Scientist: The target is a peptidase C39 domain-containing protein from Candidatus Gottesmanbacteria.

Target sequence: MNKEGKLRQLHIELFKQTEGFCGPASLKMVLAYYGTEKTEDELADLMGATREYGCDPIDIVSAAEKVGFSAQYKERSNIKEITSFIDQKIPIIVQWFSPEENGHYSVISGYEDDNLVMVDPLTGSIRQIASQDFLNRWFELDSYPPQNPANFKLREIIVIKPKE

Starting minibinder: KRRRFEEWLKKLAGMSPEELKKFLKRIFEYLFSELKDDDDDDPDDTAKEVFAKLKIIFERIKKYKKKNQ

Predicted complex (target, then binder):
């Protein structure tokens, strides 16, 4: 009962990114969830995002703070931490290697059993993914290797909340 | 999209098999060390996660080589 058939899904208004802007689009959707409307372009400007290189997680944190939110970037999160935030009604921005993109931002909006529910700005739609499949893809490279293993960023999340 | 990962893939695709094996071994050791204490303390689960990540990278290298051959 509790572990199977449990469904938690936050209502995130869907939005399809323009080219290169999965970070701005993910932030747009999270801010709208909290009742703050910003355009993708406004957020891209606040982040310094470009179509060619996108943006880094710290840029998303900075943009969220500039528009009045509390924001935190964390590495080495886990699935339990994600579902705990969802239970608190806090959607989570993640960076991962999706099936379509190398290094991609999406919003985790829920879970059902061993699946995560995410809004993927690439298509502007909801995707279910097995938690194990997501975990296997949950990494990014922040610089041009190959000589430095520390360039791997593992299990990244960005947590955005209204200020107290 | 046009992330630095494509530049990285280009370099990896140019490596000899010996160089690539050595690089992947270094990455495995790093990732295992970073993750071994985060996941249920089961080293088999940690190794599976690390191997799965490396498999994804390897498949992207193969895909890049096919496109550029």
């Amino acid at each position: 009962m509790n572990k199977e058939g449990k469904l938690r899904q936050l209502h995130i208004e869907l939005f399809k990114q323009t080219e290169g802007f999965c970070g701005p689009a993910s932030l747009k959707m999270v801010l709208a969830y909290y009742g703050t409307e910003k355009t993708e372009d406004e957020l891209a400007d606040l982040m310094g995002a470009t179509r060619e290189y996108g943006c880094d997680p710290i840029d998303i944190v900075s943009a969220a703070e500039k528009v009045g939110f509390s924001a935190q970037y964390k590495e080495r999160s886990n699935i339990k931490e994600i579902t705990s935030f969802i239970d608190q009604k806090i959607p989570i921005i993640v960076q991962w290697f999706s099936p379509e993109e190398n290094g991609h931002y999406s919003v985790i909006s829920g879970y059902e059993d061993d699946n995560l529910v995410m809004v993927d700005p690439l298509t502007g739609s909801i995707r279910q993914i097995a938690s194990q499949d997501f975990l296997n893809r949950w990494f990014e490279l922040d610089s041009y290797p190959p000589q430095n293993p520390a360039n791997f960023k593992l299990r990244e999340i960005i947590v955005i909340k209204p200020k107290e | 999209k046009r992330r630095r990962f494509e530049e990285w893939l280009k370099k990896l695709a140019g490596m000899s098999p010996e160089e690539l094996k050595k690089f992947l071994k270094r990455i495995f050791e790093y990732l295992f060390s970073e993750l071994k204490d985060d996941d249920d303390d089961d080293p088999d689960d940690t190794a599976k996660e690390v191997f799965a990540k490396l498999k994804i990278i390897f498949e992207r290298i193969k895909k890049y080589k096919k496109k550029n051959q």

The structures and binding effects here are all predictions from modelled interfaces, not measurements.

What does E34D do to binding?

Colleague: It is predicted to weaken it. Glu34, in the binder's second helix, forms a salt bridge with the target's Arg76 and packs against Leu154. Aspartate keeps the bridge but rests on Pro149 instead. The charge is unchanged, so the shorter reach may be the problem. We keep the starting design.

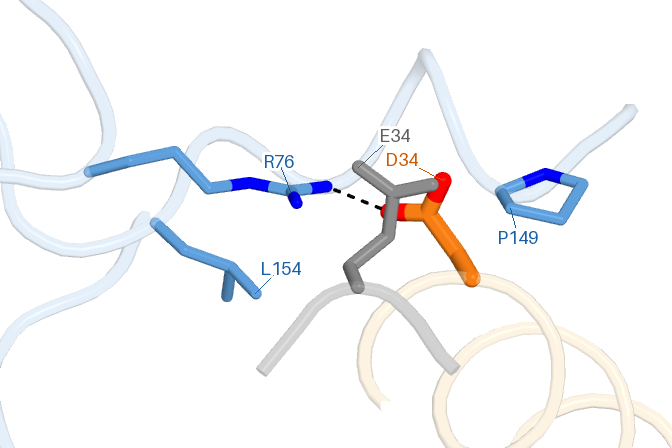
E34D near the target's Arg76, Pro149 and Leu154, with the old side chain gray, the new one orange and target residues blue. Only one of the repeated predictions is pictured each time, with dashes for its possible hydrogen bonds; the text follows the consensus of the predictions, so the two can differ.

Scientist: Would L9Y disrupt binding to the target?

Colleague: No, predicted binding looks undisturbed. Neither leucine nor tyrosine at this first-helix position makes lasting contact with the target, which probably explains the tolerance. Leu9 stays.

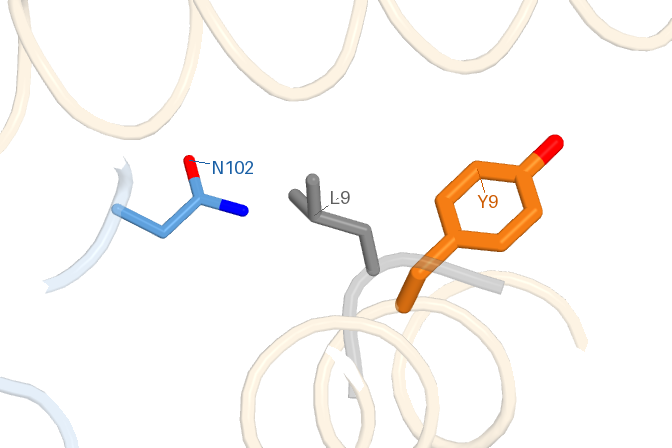
L9Y with the target's Asn102.

Scientist: How would binding shift if the binder took on Y30P, L35M and R60K?

Colleague: It is expected to weaken. In the second helix, Pro30 keeps tyrosine's contact with the target's Pro149 but loses Ala150, while Met35 gives up Leu154 and Arg155. In the third, Lys60 still hydrogen-bonds to the target's Asn102 but trades the backbone of Ser98 for that of Pro99. The binder shifts, pulling its Ile27 and Leu31 off the target's Phe152. Proline can distort a helix, though we can't single it out.

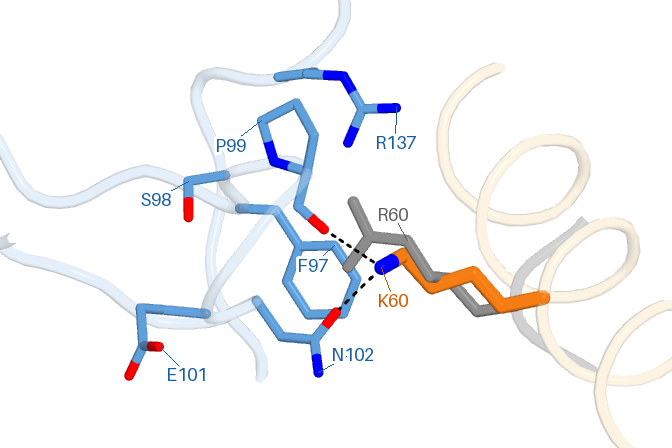
R60K among the target's Phe97, Ser98, Pro99 and Asn102.

Scientist: What does I27R do?

Colleague: It weakens modelled binding. Ile27, in the second helix, packs against the target's Pro149 and Phe152, whereas arginine only grazes Pro145. The binder repositions, and its Trp8 loses the target's Leu141 and Pro146. A long, charged side chain seems ill suited to this nonpolar patch.

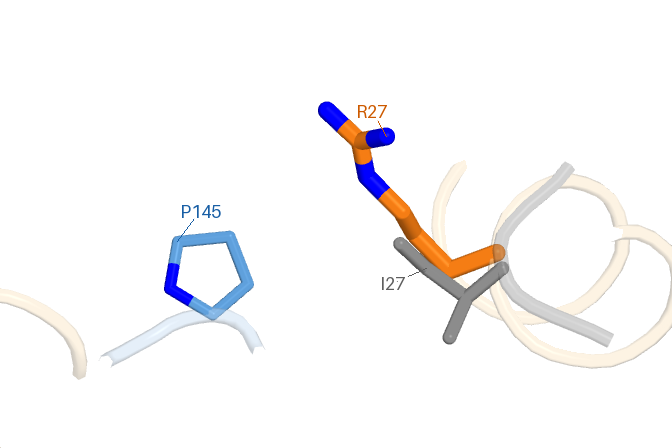
I27R near the target's Pro145, with the old binder overlaid on the new pose.

Scientist: Would E34Q disrupt binding?

Colleague: No, it enhances predicted binding, making this the best design so far. Gln34 gives up the salt bridge to the target's Arg76 and the packing on Leu154, and makes a backbone hydrogen bond with Arg76. Elsewhere, the binder's Arg4 gains a salt bridge to the target's Asp142, and Trp8 trades Tyr144 for Phe152. Position 34 apparently needs no charge, though its own contacts don't fully explain the gain.

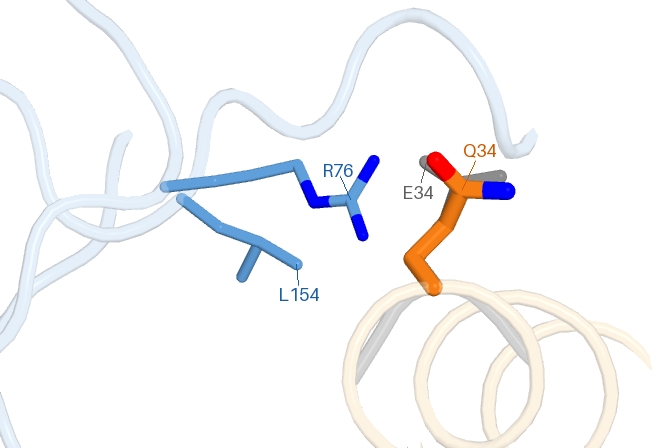
E34Q beside the target's Arg76 and Leu154.

Scientist: How would binding shift with R2L, R4S and Y30W added to that?

Colleague: It would likely weaken in the model. Near the binder's N-terminus, Arg2 forms a salt bridge with the target's Glu101, and Arg4 with Asp56 and Asp142. Leucine and serine lose these and only brush the surface. Trp30 adds contact with the target's Phe152, but perhaps too little to offset losing both positive charges beside acidic residues.

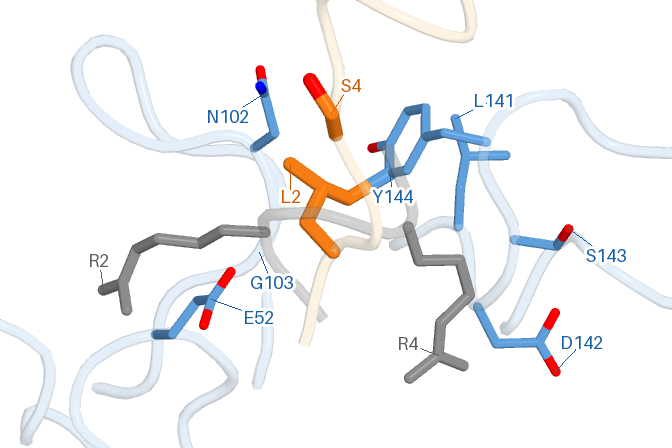
R2L and R4S near the target's Asn102, Asp142, Ser143 and Tyr144.

Scientist: What do Y30H and L35W do?

Colleague: Together they lower predicted binding. His30 keeps tyrosine's contacts with the target's Pro149 and Ala150. Trp35, however, loses leucine's packing against Leu154 and Arg155 and just skims Arg76. The bulky ring may fit poorly, although this variant doesn't separate the substitutions.

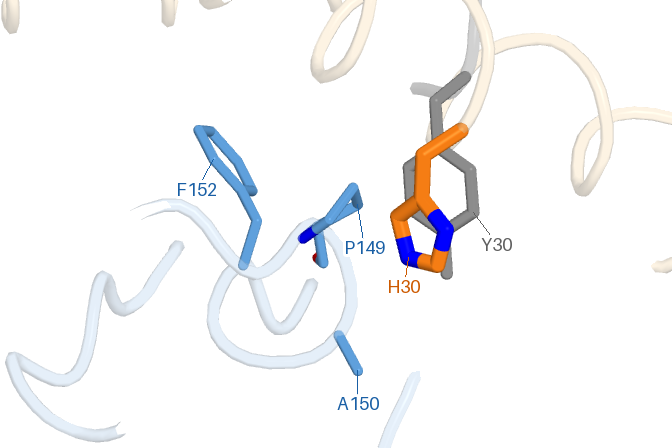
Y30H beside the target's Pro149, Ala150 and Phe152.

Scientist: Would F5L, E7R and Y30F disrupt binding?

Colleague: No, computed binding is about the same. In the first helix, Leu5 holds the target's Phe97 and Asn102 but loses Leu141, and Arg7 lies against Tyr144 as glutamate did. Phe30 keeps the target's Pro149 and Ala150, suggesting that tyrosine's hydroxyl is dispensable. None of these carries forward.

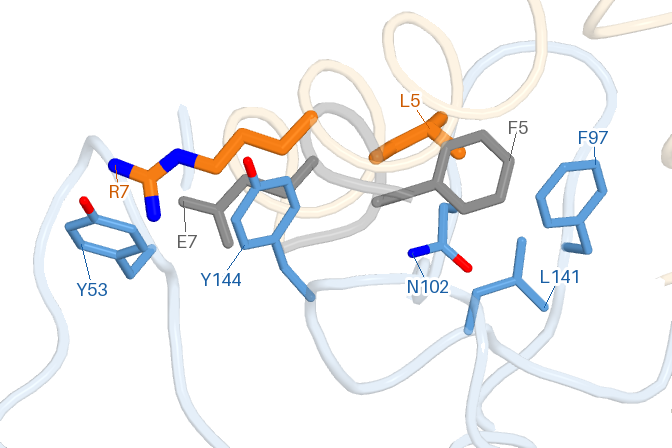
F5L and E7R with the target's Phe97, Asn102, Leu141 and Tyr144.

Scientist: How would binding shift with R26K, E49K and K53L?

Colleague: It is predicted to weaken sharply. Position 26, in the second helix, is peripheral either way. In the third helix, Glu49 pairs with the target's Arg155 and packs against Leu135; lysine loses both and could be repelled by the arginine. Leu53 still touches the target's Phe139 but cannot make lysine's hydrogen bond to the Leu135 backbone. These polar losses are plausible causes, individually or together.

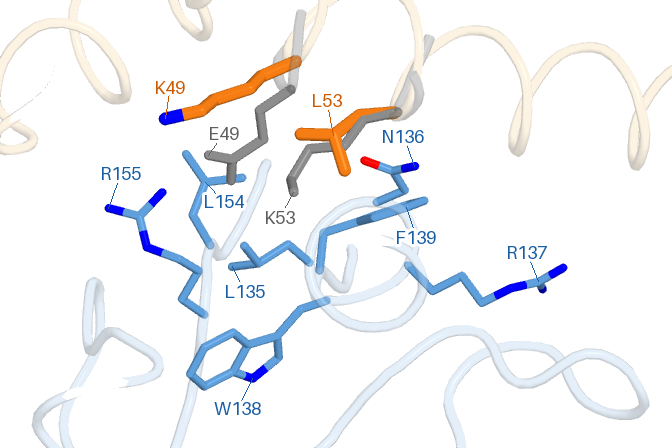
K53L and E49K near the target's Leu135, Asn136, Phe139 and Arg155.

Scientist: What does R2N do?

Colleague: Nothing notable; predicted binding holds steady. Asparagine replaces the salt bridge to the target's Glu101 with hydrogen bonds to that residue and to the Asn102 backbone. A neutral polar group seems an adequate substitute, but the best design so far still has only E34Q.

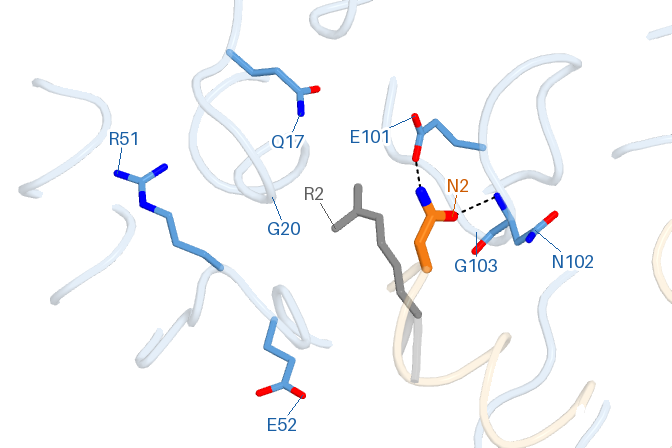
R2N near the target's Glu101 and Asn102.

Scientist: Would Y30L and I56V disrupt binding?

Colleague: No, they improve modelled binding, and both join the best design so far. Tyr30 touched the target's Pro149 and Ala150. With the binder repositioned, Leu30 nestles along Pro146, Gln147, Asn148, Pro149 and Phe152. In the third helix, Val56 keeps the target's Phe97 and Arg137 and trades Asn136 for Phe139. The smaller hydrophobic side chains may allow a snugger fit, but neither can be credited alone.

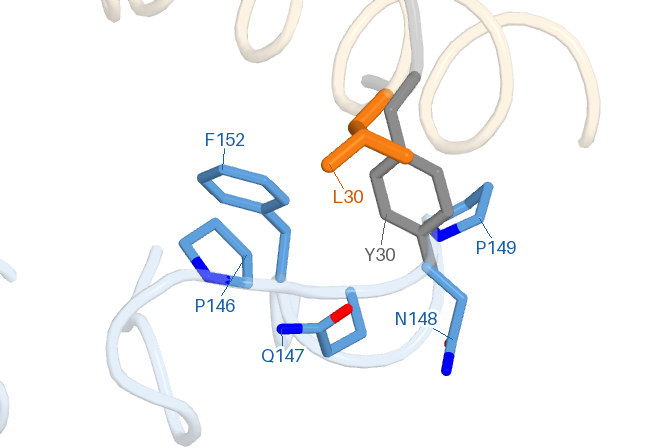
Y30L along the target's Pro146 to Pro149 and Phe152, with the old binder overlaid on the new pose.

Scientist: How would binding shift with L31F?

Colleague: It is expected to weaken. Leu31, in the second helix, sits against the target's Phe152. Phenylalanine reaches Phe139 too, but the binder's Leu30 loses the target's Pro146, and Ile57 loses Phe97. The larger ring may unsettle the packing around it.

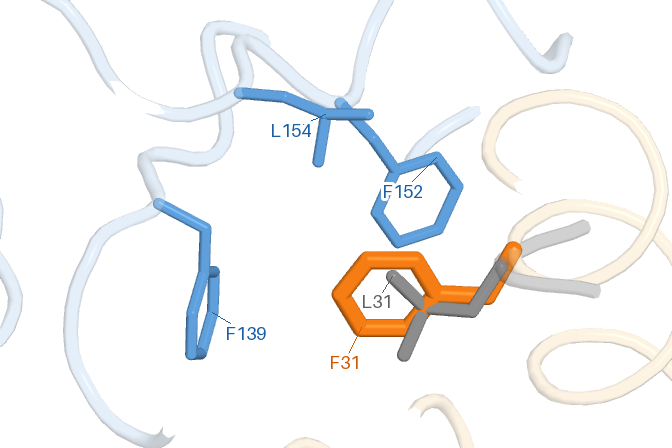
L31F with the target's Phe139, Phe152 and Leu154.

Scientist: What does D38L do?

Colleague: It reduces predicted binding. Asp38, in the loop after the second helix, forms salt bridges with the target's Arg76 and Arg155. Leucine touches both but cannot balance their charge, so this site appears to prefer an acid.

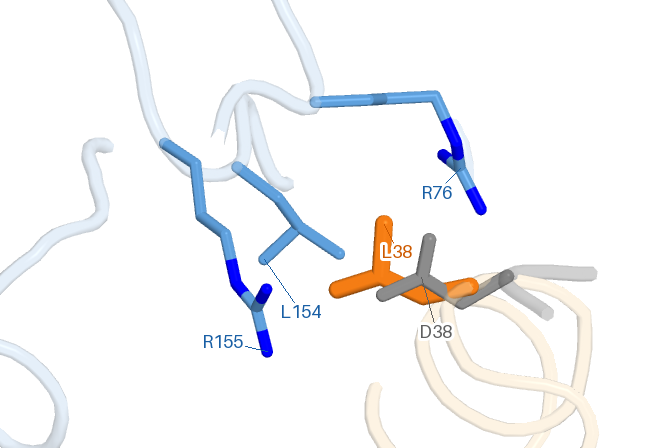
D38L near the target's Arg76, Leu154 and Arg155.

Scientist: Would L31Q disrupt binding?

Colleague: Yes, the model predicts a large loss. Glutamine still meets the target's Phe152, but puts a polar amide against an aromatic surface, probably without a good hydrogen-bond partner. The binder's Lys1 also loses the target's Glu52 and Glu140. Taken with L31F, this suggests that both size and hydrophobicity matter at position 31.

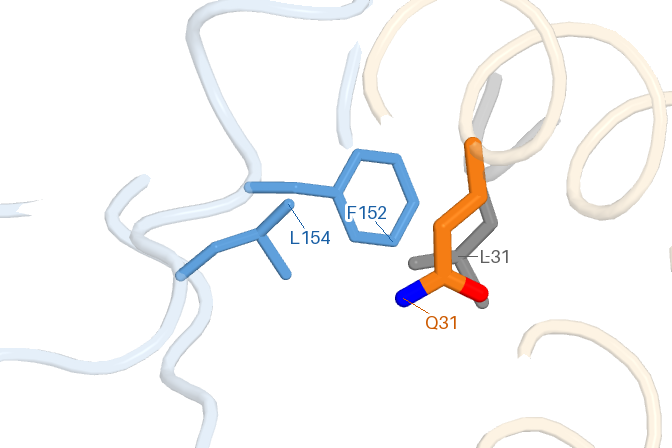
L31Q beside the target's Phe152 and Leu154.

Scientist: How would binding shift with K1M, R2N and R60F?

Colleague: It is predicted to strengthen, so all three enter the best design so far. Met1 makes only glancing contact, giving up lysine's salt bridges to the target's Asp56 and Glu140. Asn2 exchanges a salt bridge to the target's Glu19 for hydrogen bonds involving Tyr53 and Asn102. Phe60 loses arginine's hydrogen bonds to the target's backbone from Ser98 to Glu100, but still packs against Phe97, Glu100 and Glu101.

The binder's Arg3 also engages the target's Glu52, and Glu59 pairs with Arg137. An aromatic ring may suit Phe97, but the gain belongs to the set. R2N alone changed little in an earlier design.

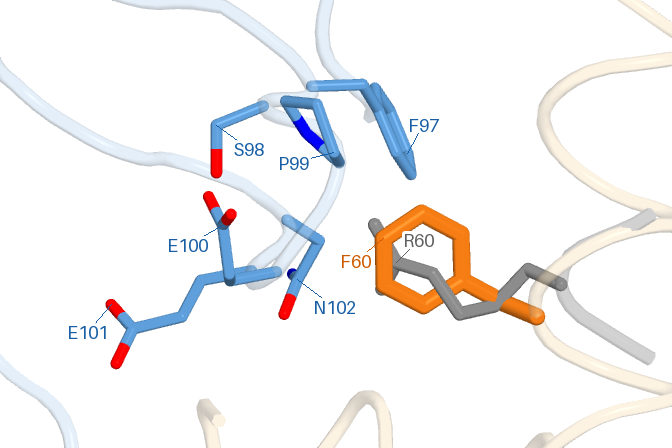
R60F against the target's Phe97, Glu100 and Glu101.

Scientist: What does R3L do?

Colleague: Computed binding hardly moves. At the start of the first helix, leucine loses the salt bridge to the target's Glu52 but preserves the backbone-to-backbone hydrogen bond with it and the packing against Tyr53. Those may matter more than the charge. Arg3 stays.

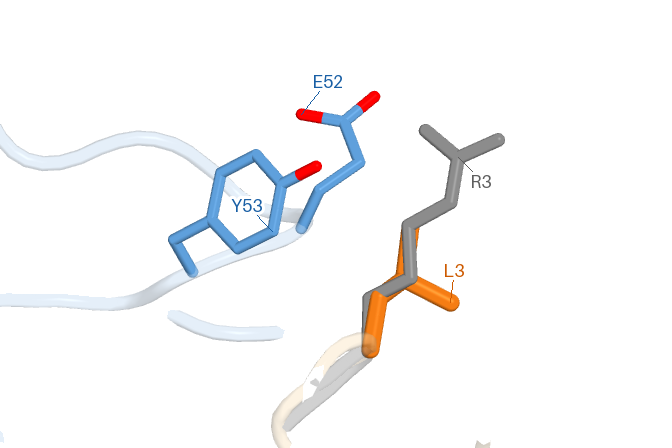
R3L with the target's Glu52 and Tyr53.

Scientist: Would R3L combined with L24M and I27V disrupt binding?

Colleague: No, it looks undisturbed in the prediction, and the best design so far stands. Leu3 again keeps its backbone bond to the target's Glu52. Position 24, in the second helix, has no stable target contact either way. Val27 touches the target's Pro146 and Phe152 more lightly than isoleucine does but, unlike arginine, keeps the patch nonpolar.

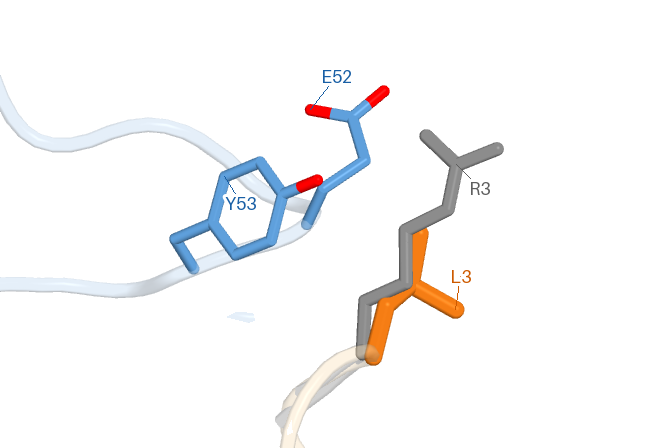
R3L beside the target's Glu52 and Tyr53.

Scientist: How would binding shift with I57L?

Colleague: It would probably not shift, going by the model. Ile57, in the third helix, packs against the target's Phe139, and leucine adds Phe97 without evident benefit. Either hydrophobic shape seems to fit, and Ile57 stays.

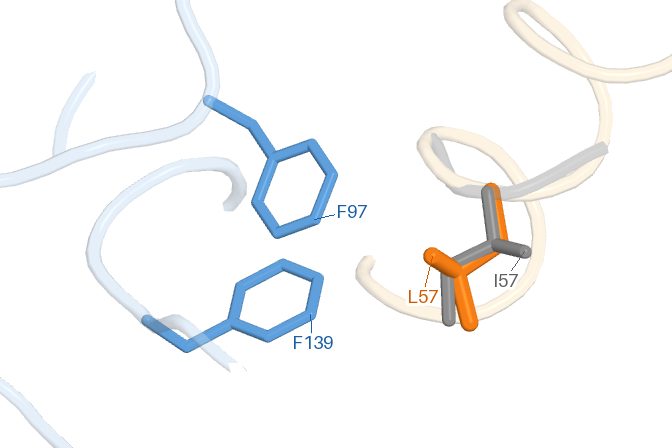
I57L with the target's Phe97 and Phe139.

Scientist: What does I57L do alongside L35V and D39S?

Colleague: Predicted binding holds steady. Leu57 again reaches the target's Phe97 and Phe139. Val35 loosens leucine's contact with the target's Leu154, and the binder's loop position 39 makes no lasting contact as aspartate or serine. These modest changes seem tolerated, but none is kept.

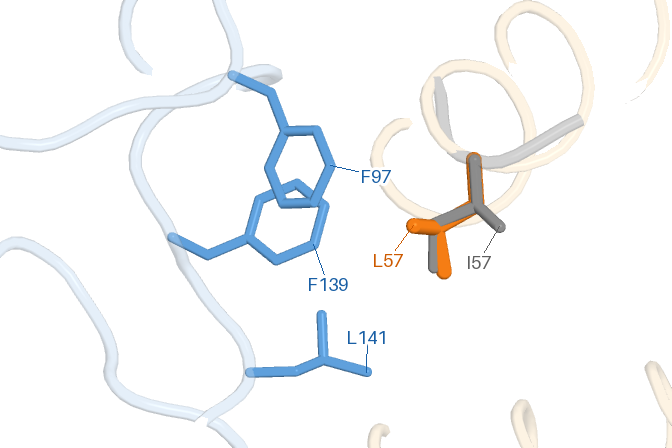
I57L near the target's Phe97, Phe139 and Leu141.

Scientist: Which design comes out best overall?

Colleague: The one carrying K1M, R2N, Y30L, E34Q, I56V and R60F. Its interface is modelled with confidence, and its predicted binding is far better than the starting design's.

Final sequence: MNRRFEEWLKKLAGMSPEELKKFLKRIFELLFSQLKDDDDDDPDDTAKEVFAKLKVIFEFIKKYKKKNQ

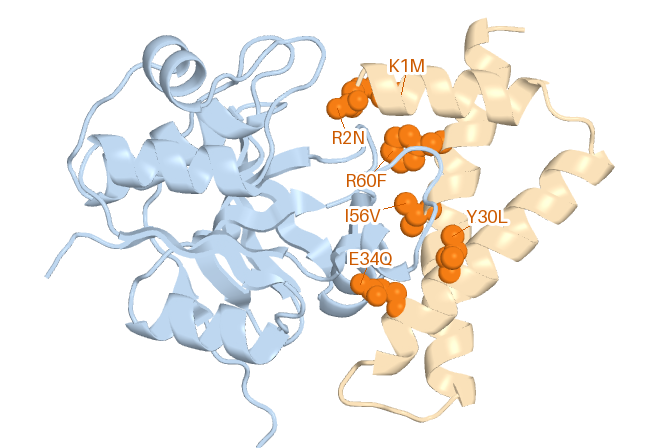
The final complex, with the target pale blue, the binder pale orange and side chains that differ from the start as orange spheres.

Scientist: So what does this target want from a binder?

Colleague: The predictions favor hydrophobic packing with polar contacts at its edges. The binder's Ile27, Leu30 and Leu31 cover the target's Phe152 and neighboring proline-rich loop, where medium-sized aliphatic side chains do well. Phe5 and Trp8 meet the target's Tyr144 region, while Val56, Ile57 and Phe60 provide nonpolar cover for its Phe97 and Phe139.

At the edges, they favor an acid at binder position 38 facing the target's Arg76 and Arg155, and glutamine at 34. Less certainly, they support keeping Lys53 for its bond to the target's Leu135 backbone, and keeping Glu49. Binder positions 3 and 9 look permissive.

They disfavor arginine at 27, a polar or bulkier residue at 31, aspartate at 34 and leucine at 38. Proline at 30, tryptophan at 35 and removing both arginines at 2 and 4 also warrant caution, though each appears only alongside other substitutions.